# A minibinder for Buchnera TusC, mutation by mutation

The target, sulfurtransferase complex subunit TusC from Buchnera aphidicola: MNKIAFIFSHSPHGTSLGREGLDSIFGLSSVFQKISVFFINDGVLQLIKNYKSTNILSRDYTPAFSILSMYDIKEFYCCKSSLKNRGLHNYTRFILNITILDAYLLRLKLDNVDLIINF

The starting binder, 79 residues long: MEAGIYATKKGKLVILSKDDESREIVKKYEGKGFSENALYTIAAALLFKDGKITADSPLVQKPSPKSEKNKELNELLDL

This is the structural model for those sequences.
Amino acid sequence: MNKIAFIFSHSPHGTSLGREGLDSIFGLSSVFQKISVFFINDGVLQLIKNYKSTNILSRDYTPAFSILSMYDIKEFYCCKSSLKNRGLHNYTRFILNITILDAYLLRLKLDNVDLIINF
Amino acid sequence: MEAGIYATKKGKLVILSKDDESREIVKKYEGKGFSENALYTIAAALLFKDGKITADSPLVQKPSPKSEKNKELNELLDL
Repeated sequence: MNKIAFIFSHSPHGTSLGREGLDSIFGLSSVFQKISVFFINDGVLQLIKNYKSTNILSRDYTPAFSILSMYDIKEFYCCKSSLKNRGLHNYTRFILNITILDAYLLRLKLDNVDLIINF
Repeated sequence: MEAGIYATKKGKLVILSKDDESREIVKKYEGKGFSENALYTIAAALLFKDGKITADSPLVQKPSPKSEKNKELNELLDL
């Protein structure tokens, strides 16, 4: 069991699930050989640069996603239809270097991992 | 008290209970700034990696009765 996928499916607002998922990735970063990270549904909002919340400390955790690349985590995927359904299909200023895929391709990638954890 | 919500490669959502084996793993990671839910998520992943638990283990809460490996993942992806 060497490949794990993390799915972020909830907004960074109003819940600690995104923070908990990120912490879990850091805690497991040296344990699994391949880590991939997926942003779907409201989880795509984790990737949006949000200057309006800088006067509230509750949103500081999302820059930590960029640190994951230092831990040799390079596979970041984002759902195309989830962006479109939220009016973000033309948005380009993500906090990460992501690959935007349709649901079919996301499913194929998830079929190749040993463990999937959804946040 | 639940440690978290998980989807496995089989597409099942799994909720890991807080048992003695999970608590011993959590002890290893305490003091590193992780939340309680993150600690139990880490413990669950380690136990799965070591083969100490599976989707059918008594330490794992079963997903809903209608869950199948492809169904829940397809629903999450709106397929």

The binder's helix 2 lies across a largely hydrophobic target surface formed by helical S24, G27, L28 and V31 and strand residues L115, I117 and F119, with E20 and D23 at one edge. Its helix 3 reaches a second patch around target I40, L106 and R107. All structures and binding effects here are a model's presumably reasonable estimates, and none is measured.

## Y6R, T41V and K49L

Introduced together, Y6R, T41V and K49L are a predicted setback for binding. The mutant has no reliable pose, so only the old contacts guide us. Binder Y6 grazes the target strand, T41 rests on target S24, I117 and F119, and K49 hydrogen-bonds to the target M1 backbone, which a leucine side chain cannot do.

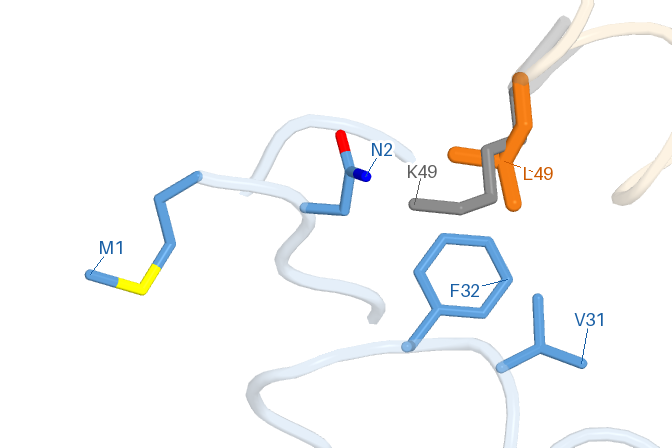
Binder K49L near target M1, V31 and F32, with the old side chain gray, the new one orange and target residues blue. Throughout, dashed lines are the polar contacts of just the one model drawn; the text goes by what most predictions agree on, which may be fewer bonds.

## N37Y, L46R and K49A

Where N37Y, L46R and K49A are made, predicted affinity is preserved. In helix 2, Y37 trades a hydrogen bond to target E20 for packing on target L17 and F119, while binder S35 picks up E20. R46 still covers target L28 and V31, presumably with its aliphatic stem. A49 loses the bond to target M1, which therefore seems dispensable here.

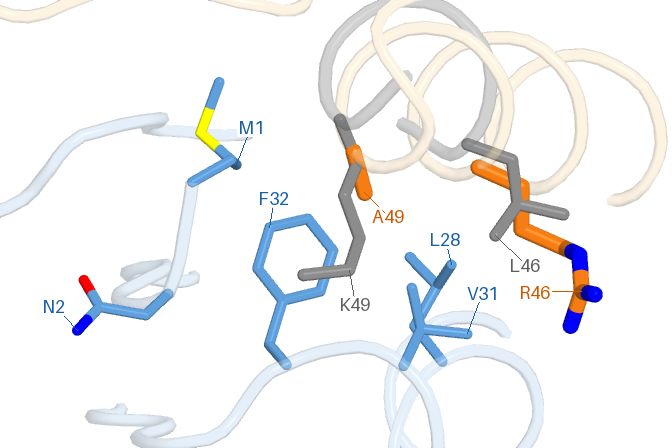
Binder K49A and L46R near target M1, L28, V31 and F32.

## T8A, Y29A and L77K

The mutant with T8A, Y29A and L77K should bind less avidly than the parent sequence, and it finds no dependable pose. Binder T8 originally skims the target and Y29 has no stable contact, but L77 nestles against target I40, L106 and R107. Putting lysine on that greasy, positively charged patch is a plausible culprit.

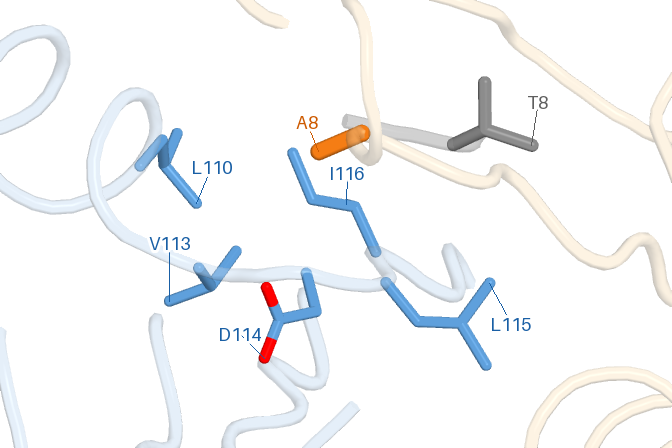
Binder T8A near target V113, D114, L115 and I116.

## A7I, G11F and L73I

A7I, G11F and L73I together are a predicted improvement. The contacts do not explain it: in the binder's strands, I7 only brushes target D114 and L115 and F11 makes no lasting contact, while I73 in helix 3 gives up leucine's packing on target R107 and L110. This mutant becomes the parent sequence.

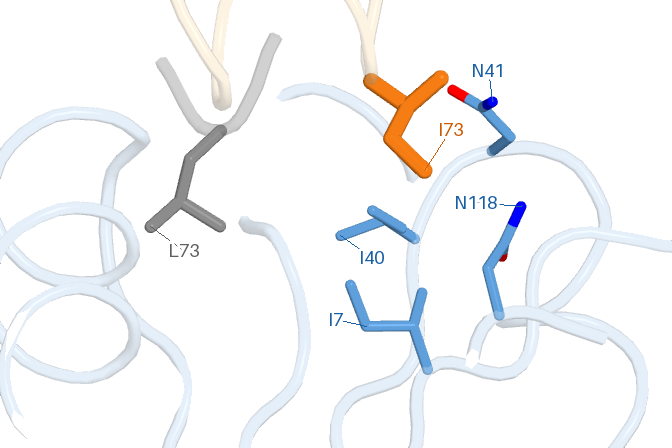
Binder L73I with target I7, I40, N41 and N118, the old binder laid onto the new pose.

## G4A, F48I and D78E

With G4A, F48I and D78E, modelled affinity holds steady. Binder A4 lacks glycine's backbone hydrogen bond to target N118, and E78 merely grazes target N41 and N85. In helix 2, I48 keeps target M1 and L115 but releases D114, suggesting that this hydrophobic contact needs no aromatic ring. The parent sequence stays.

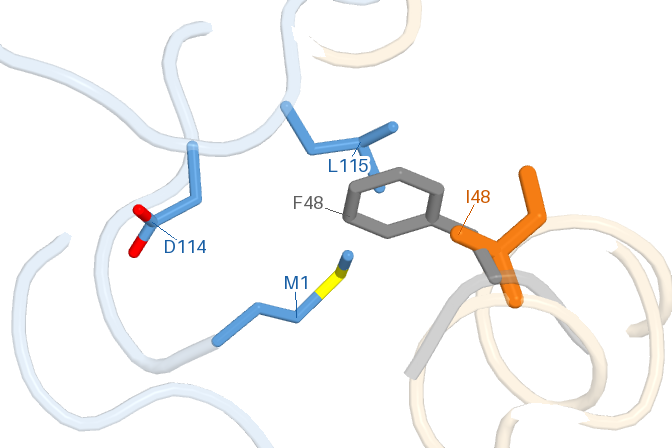
Binder F48I beside target M1, D114 and L115.

## E2S, K10R and F48I

The binder with E2S, K10R and F48I should bind about as avidly as the parent sequence. S2 and R10 make only glancing contacts, and I48 packs as before. The pose shifts, giving binder I5 backbone hydrogen bonds to target D114 and I116 and binder Y6 a bond to target N118, without a net predicted benefit.

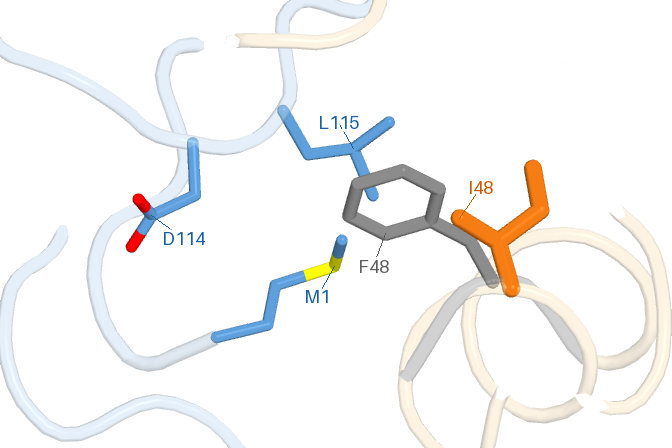
Binder F48I with target M1, D114 and L115.

## E2S, F48I and A55E

Introduced together, E2S, F48I and A55E are predicted to be neutral. Binder S2 skims target D111, I48 again sits on target M1 and L115, and loop position 55 has no steady target contact with either side chain. Binder L79 regains target R107, apparently to little effect.

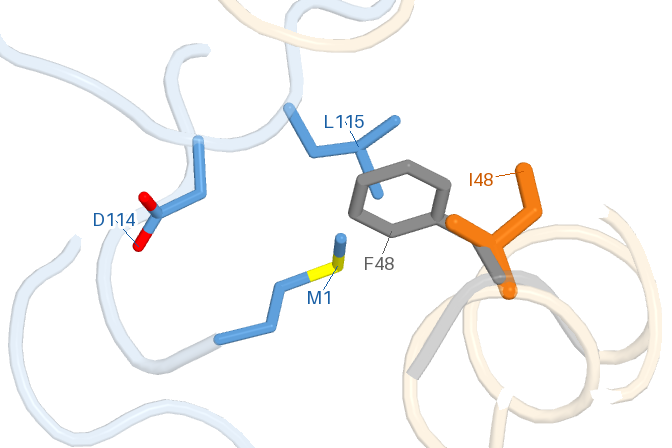
Binder F48I and target residues M1, D114 and L115.

## M1Y, L46F and E72G

Where M1Y, L46F and E72G are made, computed affinity is about unchanged. Binder positions 1 and 72 make no stable contact before or after. F46 covers target L28 and V31 just as leucine and arginine do, so this position seems to accept quite different side chains with enough nonpolar surface.

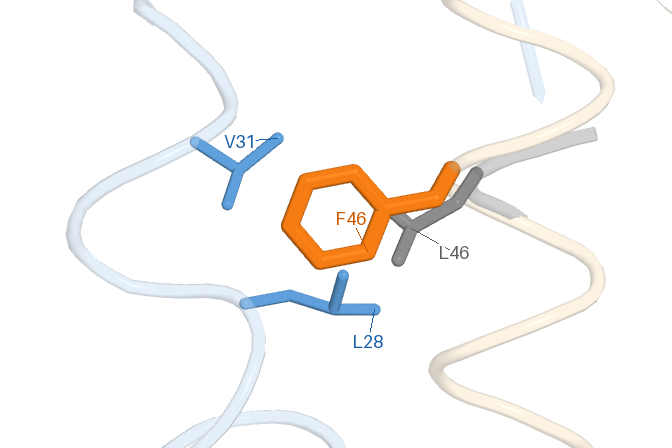
Binder L46F beside target L28 and V31.

## A3V, T8W and T41S

The mutant with A3V, T8W and T41S should bind less avidly than the parent sequence. Binder V3 gains packing on target F119, but W8 leaves threonine's place against target V113, D114 and I116 for R107 and D111. S41, a methyl group smaller, now only grazes target I117 and F119. Either loss could loosen the hold on the target strand.

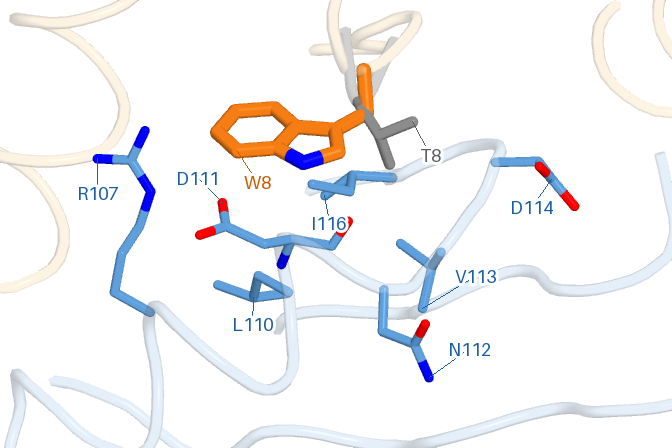
Binder T8W among target R107, D111, V113, D114 and I116.

## Y6I, G33A and E72Q

Y6I, G33A and E72Q amount to a predicted setback. Binder A33 still skims target D23, and Q72 has no steady contact. In strand 1, I6 packs on target L115 and I117 but loses tyrosine's backbone hydrogen bond to I116. Since both residues can make that bond, the new side chain may be displacing the strand.

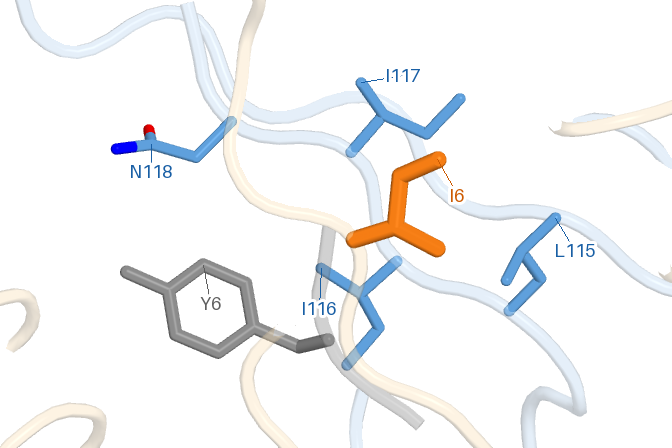
Binder Y6I along target L115, I116, I117 and N118.

## N37Q, I42A and I73T

With N37Q, I42A and I73T, predicted affinity falls sharply and no credible pose remains. Binder I73 has no steady contact to lose, and N37's bond to target E20 has already looked replaceable. Suspicion falls on I42A: isoleucine covers target S24, G27 and L28, and alanine is probably too short to fill the space over the glycine.

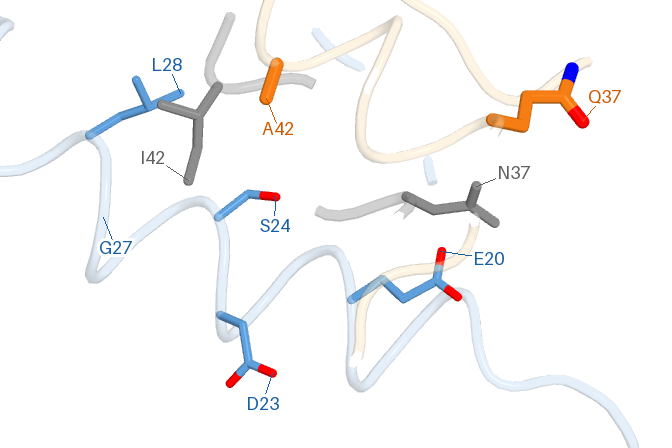
Binder I42A and N37Q near target E20, S24, G27 and L28.

## I42R, A45G and K49A

The binder with I42R, A45G and K49A should bind less avidly than the parent sequence, and its pose is uncertain. K49A was tolerated earlier, which points to the other two. Arginine brings charge to the middle of the interface, while glycine removes the methyl resting on target L28 and F32 and may weaken helix 2.

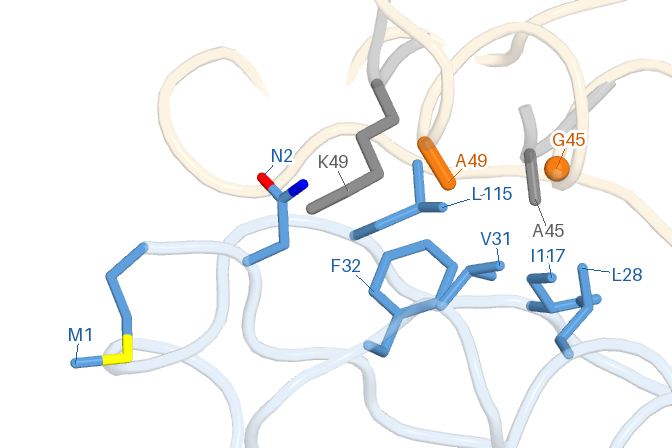
Binder K49A and A45G near target M1, L28, V31 and F32.

## G4A, F48I and N74D

Introduced together, G4A, F48I and N74D are a predicted improvement. A4 and I48 behave as in their neutral combination with D78E, which makes N74D the likely contributor. In the parent sequence, N74 in helix 3 has no steady contact, whereas aspartate forms a salt bridge with target R107. Binder S35, I73 and L77 also gain contacts. All three mutations enter the parent sequence.

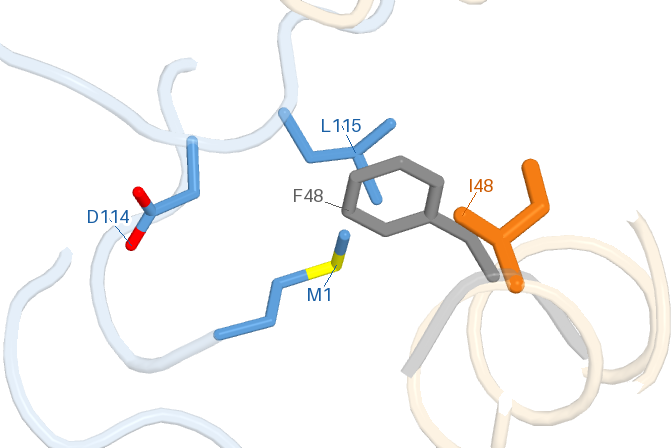
Binder F48I next to target M1, D114 and L115.

## F34N, S35A and N70H

Where F34N, S35A and N70H are made, modelled affinity drops steeply, leaving no trustworthy pose. In the parent sequence, loop residue F34 lies on target D23, F26 and G27, S35 bonds to D23 through its backbone, and N70 touches target R107. Losing the broad aromatic surface is my guess, though the three cannot be separated.

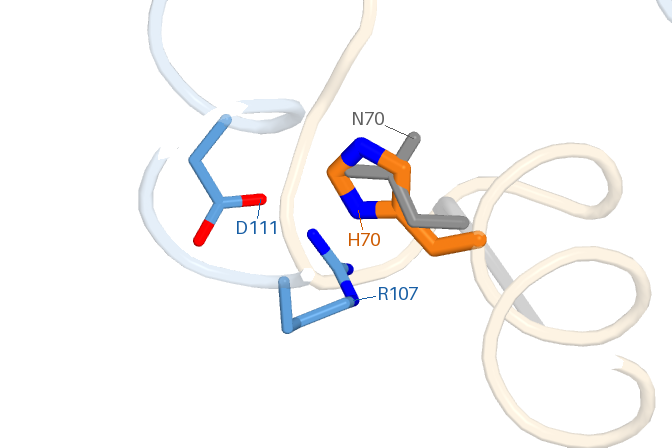
Binder N70H near target R107 and D111.

## Y6V, I42S and N70Y

The mutant with Y6V, I42S and N70Y should bind less avidly than the parent sequence. Binder V6 adds packing on target L115, and Y70 keeps target R107. S42 hydrogen-bonds to target S24 but uncovers G27, and binder Y29 and F34 lose contacts on the same target helix. A polar bond seems poor compensation for isoleucine's bulk.

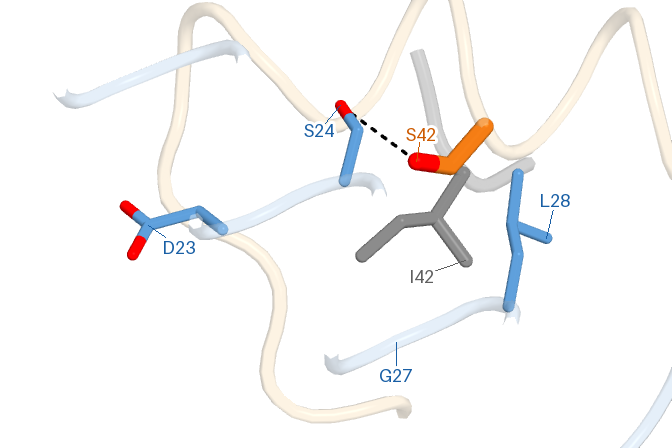
Binder I42S beside target D23, S24, G27 and L28.

## A38G, A45R and K49L

A38G, A45R and K49L are a large predicted setback, with no reliable pose. All lie in helix 2. Glycine removes the methyl against target E20 and D23, arginine probably cannot fit where alanine meets target L28, and leucine forfeits the side-chain bond to target M1.

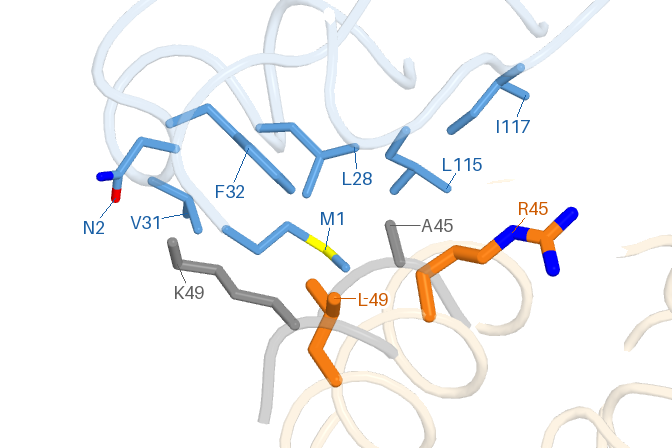
Binder A45R and K49L near target M1, L28, V31 and F32, the mutant laid onto the earlier design's pose.

## E2S, K9R and S17P

With E2S, K9R and S17P, predicted affinity climbs steeply. Binder K9 only grazes the target, whereas R9 packs on target R107, L110 and I116 and forms a salt bridge with D111, despite R107's like charge. Binder T8 gains a backbone bond to target D114. S2 removes a negative charge near target E20, and P17 has no steady contact. K9R looks the likeliest driver, although it is not isolated. This becomes the parent sequence.

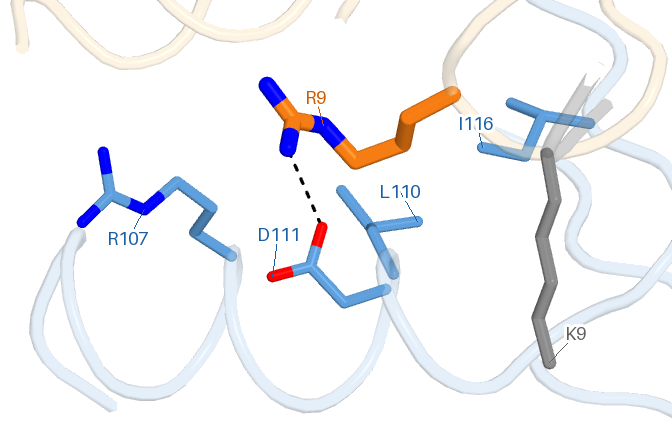
Binder K9R among target R107, L110, D111 and I116, the old binder laid onto the new pose.

## I5F, I42V and L76F

The binder with I5F, I42V and L76F should bind far less avidly than the parent sequence. Each mutation loses contact: F5 only skims target I117, V42 no longer reaches target S24, and F76 keeps target I40 but loses I7, S9 and the backbone bond to N41. All remain hydrophobic, so shape probably matters.

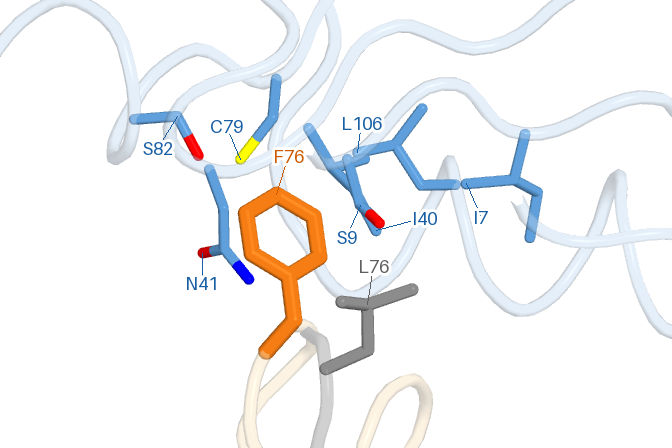
Binder L76F near target I7, S9, I40 and N41.

## Y29F, D74E and L77M

Introduced together, Y29F, D74E and L77M are predicted to be neutral. Binder F29 still rests on target G27. E74 loses the salt bridge to target R107, M77 moves to target I7 and I116, and binder L76 sheds contacts. These losses do not explain the unchanged outcome, and they caution against calling that bridge essential. The parent sequence stays.

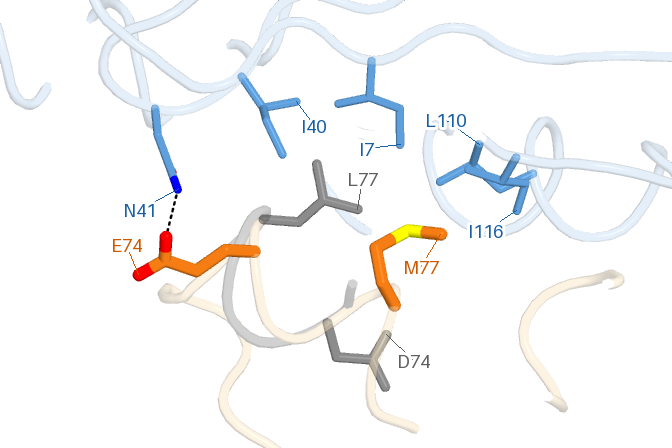
Binder L77M and D74E with target I7, I40, L110 and I116, the old binder laid onto the new pose.

## What TusC wants from a binder

The best design overall: MSAAIYITRKFKLVILPKDDESREIVKKYEGKGFSENALYTIAAALLIKDGKITADSPLVQKPSPKSEKNKEIDELLDL

It carries E2S, G4A, A7I, K9R, G11F, S17P, F48I, L73I and N74D. Its interface is confidently modelled, and it is predicted to bind far better than the starting binder.

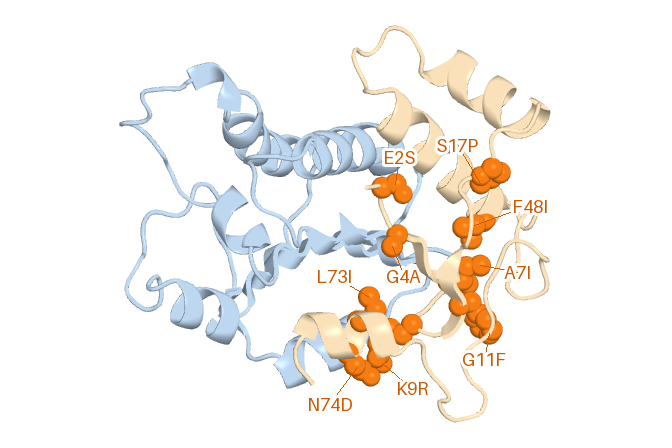
The final complex, with the target pale blue, the binder pale orange and side chains that differ from the start as orange spheres.

The predictions favor a closely fitted helix 2: isoleucine at binder position 42 over target S24, G27 and L28, threonine at 41 against target I117 and F119, and alanines at 38 and 45, flanked by aromatic F34. Positions 46 and 48 are more forgiving, provided they offer nonpolar surface.

They also favor backbone pairing of binder A4, Y6 and T8 with target N118, I116 and D114, keeping tyrosine at 6 and threonine at 8. At the second patch, binder L76 suits target I7 and I40, and position 77 takes leucine or methionine. The charges worth including are arginine at 9, toward target D111, and, less certainly, aspartate at 74, toward target R107.

What to avoid is inferred from combined mutations: smaller or charged residues at 42, glycine or arginine at 45, lysine at 77, loss of the ring at 34, and bulky aromatics at 5, 8 or 76.